Side-chain replacements in a minibinder against a HigA family antidote protein

The target is a bacterial addiction module antidote protein of the HigA family.

Target sequence: MTEIVVRRDPSRPPTHPGELLRDDILPALGLSVQDAAGRLGVSRQALHRVTAGTAALTPEMAVRIGKLTGRGGALLLRMQMAHDLWQAERTVDVSAIATVEVAQRA

Starting minibinder sequence: MSLSELVEEMEREIRDAGLRVEVYWPGDEENNEFASVIAIDPELGEVIRIGVNEGEGKVTIRYPSDLSDEDALRAVEEIIRLAERYLNN

Structure prediction before any mutation:
């Protein structure tokens, strides 16, 4: 078997999981943001912020969406983690933190 | 490009190669694939398998090392380009 792996350029931001929810998941379920919010038991405004990419898809929201879709929330939460880490690496000032050298064992 | 658009483009390339296509949402859970796109040859069975892992920001393309069908190999090349465009647009 031949395997080729194509990877995202780390200089480019990862996709916010709210975009996948807006553009792929909710349309596949035939639900508007309003309909989905009602089924999920959250406010329309809270869900709208997630689909707009301006609020994080929290672990609680991931669990709710995972139940709604029947596919669990782990993949969406991994997307959110990747998105947040990329942003943090660009914005958090670590200049005062020195890397500790740890001897590599055999 | 959205994930749905990527999948549609990959389906088109597979069909243009004369192969049947199957799409799974979610894909292979053991590999944390959000989607899988599979090209099926009527005689050989599965000849191309694409896994999309959004959390790791990667697309994996698998095919037999002895794949010799020129149209299928061309489809693999186009799928690689589509994946690059999707991940890095």
């Amino acid at each position: 078997m031949t395997e080729i792996v194509v990877r995202r350029d780390p200089s480019r931001p990862p996709t916010h999981p709210g975009e996948l929810l807006r553009d792929d998941i909710l349309p596949a379920l035939g639900l508007s943001v309003q309909d989905a919010a009602g089924r999920l038991g959250v406010s329309r405004q809270a869900l709208h912020r997630v689909t707009a990419g301006t609020a994080a898809l929290t672990p609680e929201m991931a669990v709710r969406i995972g139940k709604l879709t029947g596919r669990g929330g782990a993949l969406l939460l991994r997307m959110q983690m990747a998105h947040d880490l990329w942003q943090a690496e660009r914005t958090v000032d670590v200049s005062a933190i020195a890397t500790v050298e740890v001897a590599q064992r055999a | 490009m959205s994930l749905s658009e990527l999948v549609e483009e990959m389906e088109r390339e597979i069909r243009d190669a004369g192969l049947r296509v199957e799409v799974y949402w979610p894909g292979d859970e053991e590999n944390n694939e959000f989607a899988s796109v599979i090209a099926i040859d009527p005689e050989l069975g599965e000849v191309i398998r694409i896994g999309v892992n959004e959390g790791e920001g990667k697309v994996t393309i698998r095919y037999p090392s002895d794949l010799s069908d020129e149209d299928a190999l061309r489809a693999v090349e186009e799928i690689i380009r589509l994946a690059e465009r999707y991940l890095n647009n």

All structures and binding effects described here are computed predictions, not experimental measurements.

(1) The first mutant, G57E, scores below the starting design, which remains the baseline for comparison. Position 57 lies in the binder's fourth strand, and its backbone hydrogen-bonds to that of target R8 with either residue. The differences arise elsewhere: binder E54 gains a salt bridge to target R78, among other new contacts, while binder L3, S4 and P26 lose contacts with target L20, D24 and R71, respectively. Replacing the flexible glycine may shift how the whole binder sits.

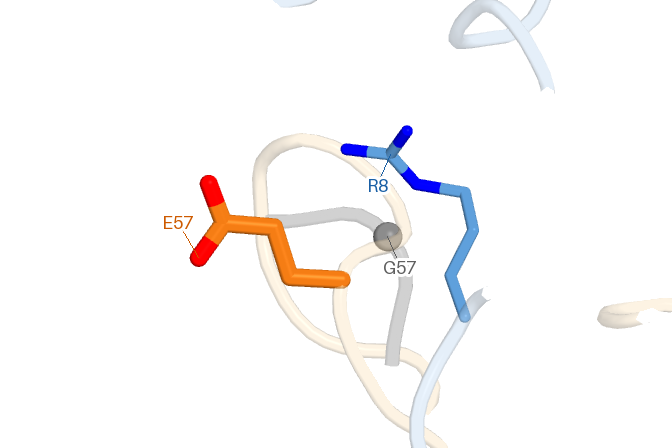
G57E beside target R8, with the old side chain in gray, the new one in orange and the target in blue. Here and below, any dashes link polar atoms that lie close in one sampled model; the discussion ignores those that don't recur across predictions.

(2) Predicted binding is stronger for E33I/E84D, which becomes the baseline. Binder loop residue 33 only grazes target L75 before and after, and the shorter aspartate in the second helix gives up most of the packing against target V6. Meanwhile, binder E29 gains packing on target L75 and a backbone hydrogen bond to target R78. The benefit may therefore be indirect, and it cannot be assigned to either replacement alone.

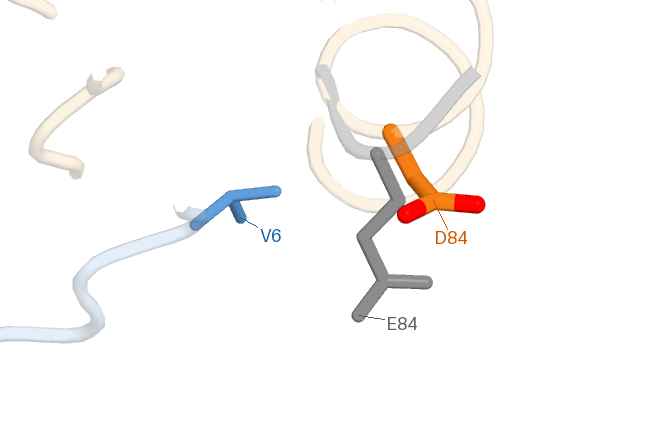
E84D shown with target V6.

(3) K58R scores level with the baseline and is not retained. Lysine and arginine at this fourth-strand position both rest against target V5 and R7, and both put a positive charge near that of R7. Any repulsion presumably persists, and a new hydrogen bond from binder E54 to target T15 brings no evident advantage.

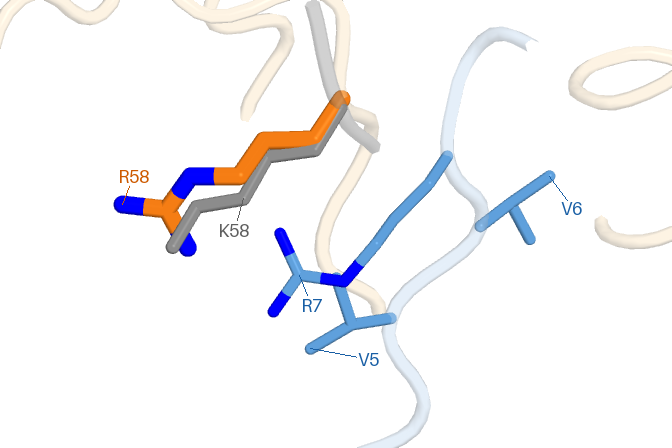
K58R alongside target V5, V6 and R7.

(4) With Y63L/L87E, predicted binding is weaker, and the baseline stands. In the fourth strand, binder L63 keeps the backbone pairing with target T2 but loses the tyrosine's packing on target I4. In the second helix, binder L87 lies against target V6, R7 and R8, whereas glutamate packs only on R8, adding a salt bridge to it and a backbone hydrogen bond to target R12. These polar gains appear not to repay the lost nonpolar packing, although either replacement could be responsible.

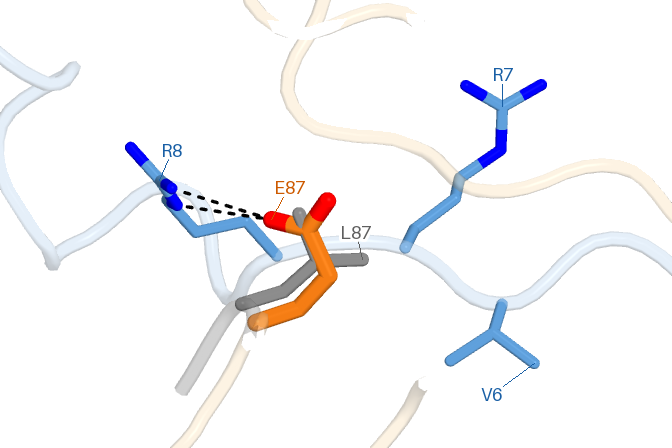
L87E with target V6, R7 and R8.

(5) L3V/S4K, in the binder's first helix, scores below the baseline and is set aside. Valine still meets target L20 and also packs against target D24. Lysine keeps the backbone hydrogen bond to D24 but loses the one made by the serine hydroxyl, and forms no salt bridge despite its complementary charge. Binder E29 and F34 also lose packing on target L75 and M79, respectively. Both local and distant losses may contribute, and the two replacements are not tested separately.

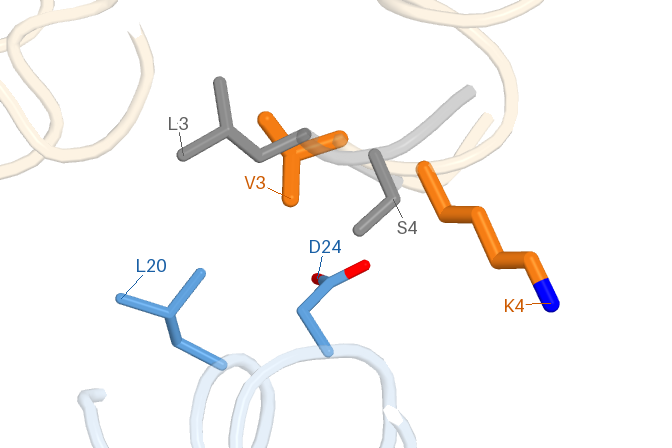
L3V/S4K near target L20 and D24.

(6) E54L scores above the baseline and is carried forward. The glutamate in this binder loop lies against target M79, while leucine reaches both M79 and L20 on the target's helices. A hydrocarbon side chain probably suits this nonpolar patch better than a carboxylate, which is costly to withdraw from water. A hydrogen bond also appears between binder S2 and target D24.

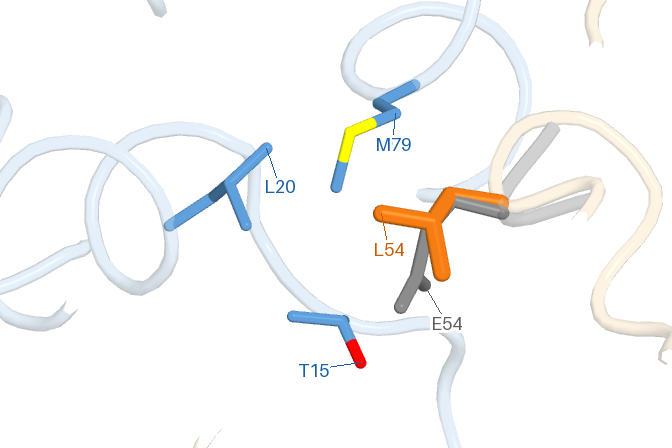
E54L among target T15, L20 and M79.

(7) At the next loop position, G55V makes predicted binding stronger and joins the baseline. Glycine has only marginal contact with target M79 and A82, whereas valine packs against target R78, whose long side chain offers nonpolar surface as well as charge. This packing, perhaps with some stiffening of the loop, seems to outweigh the loss of a hydrogen bond from binder E29 to the backbone of target G72.

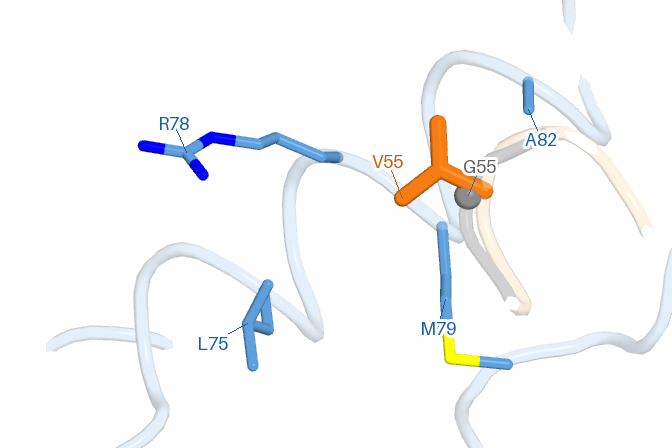
G55V with target L75, R78, M79 and A82.

(8) N89S leaves predicted binding essentially unchanged, so asparagine stays at the binder's C-terminus. A glancing contact with target R12 becomes a backbone hydrogen bond in the mutant. Chain ends tend to be mobile and exposed to water, which may explain why the bond is worth so little.

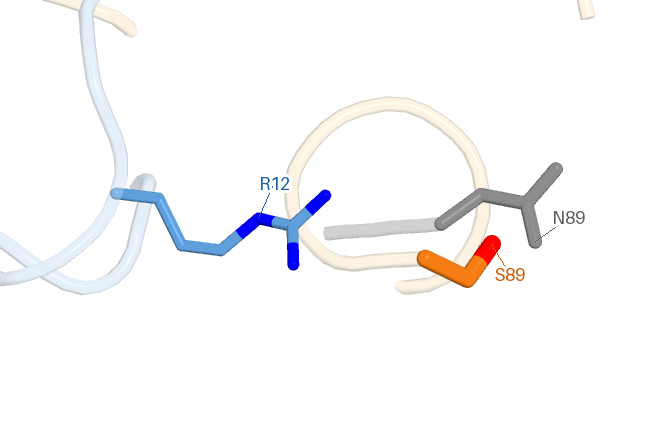
N89S next to target R12.

(9) The E56D mutant scores about the same as the baseline and is not kept. Both acidic side chains in this binder loop merely brush target R8, and neither forms a salt bridge with it. Shortening the residue by a methylene group thus has little to disturb.

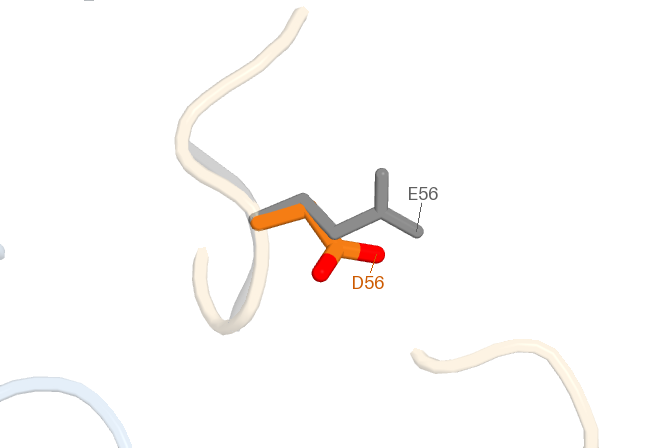
E56D, with no target residue close enough to be drawn.

(10) Predicted binding is much the same with S65Q, and serine is retained. In the loop after the fourth strand, binder S65 packs against target M1 and hydrogen-bonds to the backbone of M1 and to both backbone and side chain of target T2. Glutamine hardly reaches either residue. That these bonds can be lost without evident cost suggests that they add little at the target's N-terminal tip, where water may substitute for them.

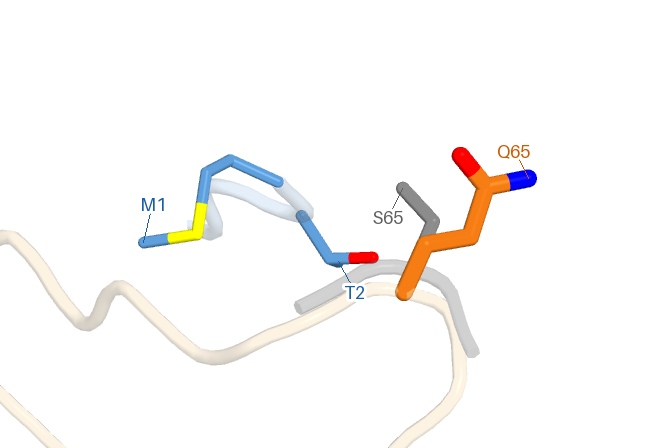
S65Q beside target M1 and T2.

(11) E29Q/N88D scores neither clearly above nor below the baseline and is not adopted. Binder Q29 preserves the loop's packing on target L75 and its backbone hydrogen bond to target R78, and adds a bond to the backbone of target R71. In the second helix, binder D88 loses the asparagine's bonds to the backbone of target R7 and D9 and its packing on target R8 and R12, making a backbone bond to R12 instead. From this mutant alone, the effects could be small or could cancel.

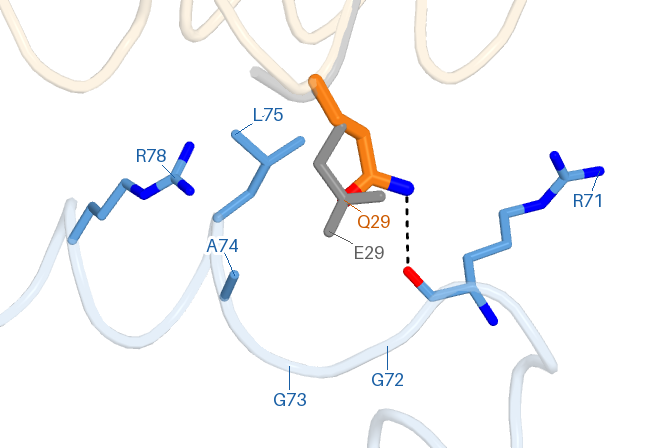
E29Q with target R71, G72, G73, A74, L75 and R78.

(12) I80V makes no appreciable difference to predicted binding, and the baseline keeps isoleucine. Either residue packs from the binder's second helix against target I4. Valine is likewise branched and nonpolar, and the extra carbon of isoleucine appears dispensable.

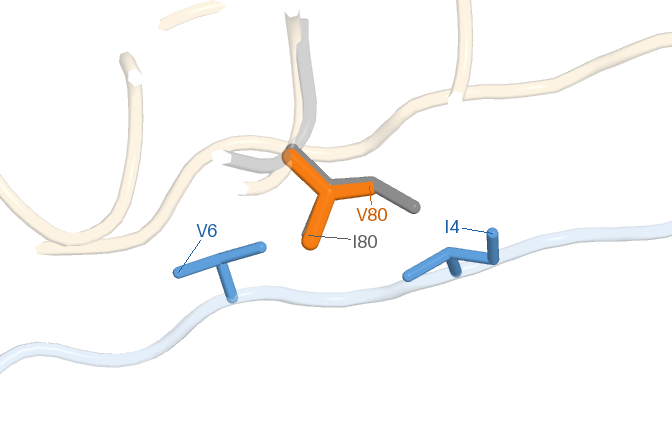
I80V shown with target I4 and V6.

(13) In the fourth strand, V59A scores on a par with the baseline and is not carried forward. Binder residue 59 pairs with target V6 through a backbone hydrogen bond, which alanine also makes. The main-chain nature of the contact probably explains why a smaller side chain is tolerated.

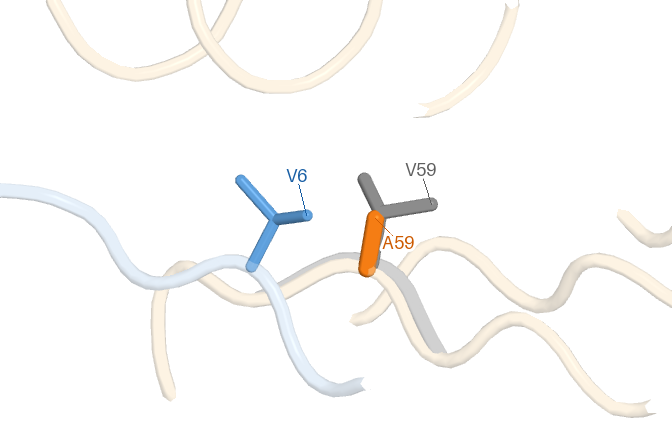
V59A opposite target V6.

(14) For E29D, predicted binding is about unchanged, and glutamate stays. The shorter aspartate holds the backbone hydrogen bond to target R78 but no longer packs on target L75, and binder P26 loses its packing on target R71. These contacts seem expendable here, which cautions against crediting the gain in mutant 2 to the packing of binder E29 alone.

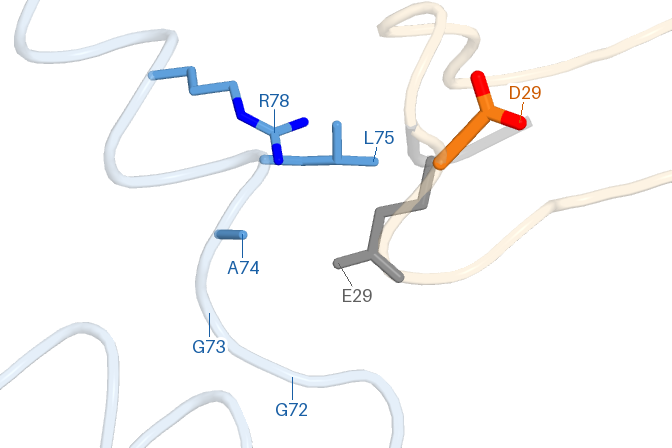
E29D near target G72, G73, A74, L75 and R78.

(15) I33Y roughly matches the baseline and is not taken up. Even the large aromatic side chain only skims target L75, as isoleucine does. This binder loop position appears peripheral, and its direct contacts do not explain the gain in mutant 2.

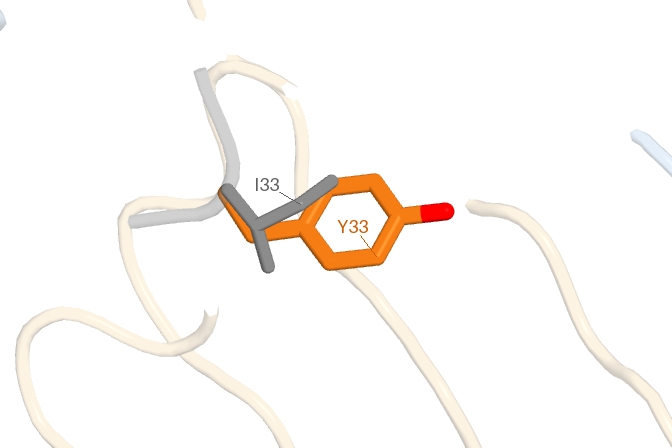
I33Y, with no target residue near enough to appear.

(16) On its own, N88D scores level with the baseline, which keeps asparagine. As in mutant 11, hydrogen bonds to the backbone of target R7 and D9 and packing on target R8 and R12 give way to a backbone bond with R12. Aspartate lacks the amide's hydrogen-bond donor, yet the predictions show no clear penalty. The earlier double mutant therefore more likely combines two neutral replacements than two opposing ones.

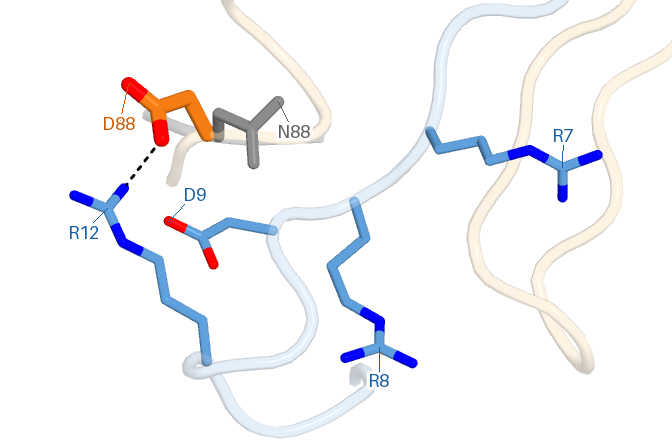
N88D with target R7, R8, D9 and R12.

(17) With I61L, predicted binding stays about where it is, and the baseline is unchanged. Both isomers support the backbone hydrogen bond between the binder's fourth strand and target I4. As at binder position 59, the strand pairing seems to tolerate a modest change of nonpolar side chain.

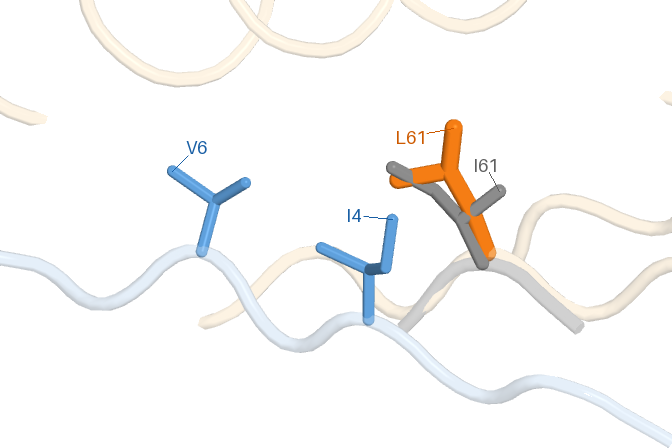
I61L alongside target I4 and V6.

The best design overall is mutant 7, which carries E33I/E54L/G55V/E84D. Its predicted binding is far stronger than that of the starting design, and its interface is modelled with confidence.

Final sequence: MSLSELVEEMEREIRDAGLRVEVYWPGDEENNIFASVIAIDPELGEVIRIGVNLVEGKVTIRYPSDLSDEDALRAVEEIIRLADRYLNN

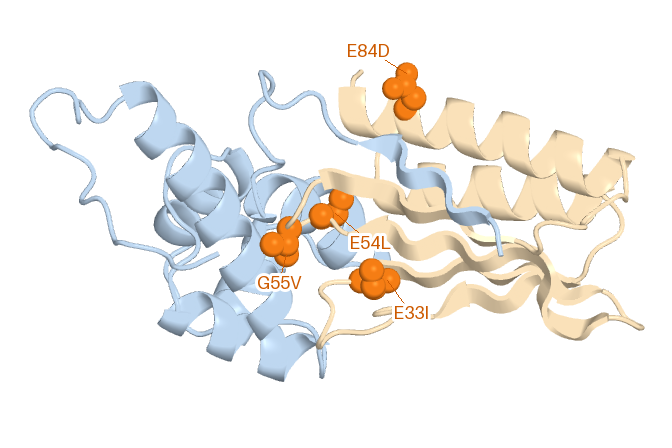
The final complex, with the target in pale blue, the binder in pale orange and the side chains that differ from the start as orange spheres.

The predictions favor a binder that engages two regions of this target. The first is the N-terminal strand, where binder residues 57, 59, 61 and 63 pair through their backbones with target R8, V6, I4 and T2, while binder Y63, I80, A83 and L87 cover target I4 and V6. Glycine is preferred to glutamate at binder position 57. Tyrosine at 63 with leucine at 87 fares better than leucine with glutamate, despite the latter pair's salt bridge. Positions 59, 61 and 80 accept the similar or smaller nonpolar residues tried.

The second region is the helical surface formed by target L20, D24, L75, R78 and M79, against which binder F34 packs. The gains traceable to single replacements lie here, and they favor nonpolar side chains: leucine at binder position 54 for target L20 and M79, and valine at 55 for target R78. Binder L3 with a hydrogen-bonding S4 beside target D24 is preferred to valine with lysine. Binder I33 and D84, one at the edge of each region, are favored as a pair for reasons that remain uncertain.

The replacements tried at binder positions 29, 56, 58, 65, 88 and 89 matter little, even when hydrogen bonds come and go. On this evidence, the predictions favor preserving the strand pairing and covering the target's nonpolar surfaces, while avoiding glutamate at binder positions 54 and 57 and changes that give up existing packing for a salt bridge.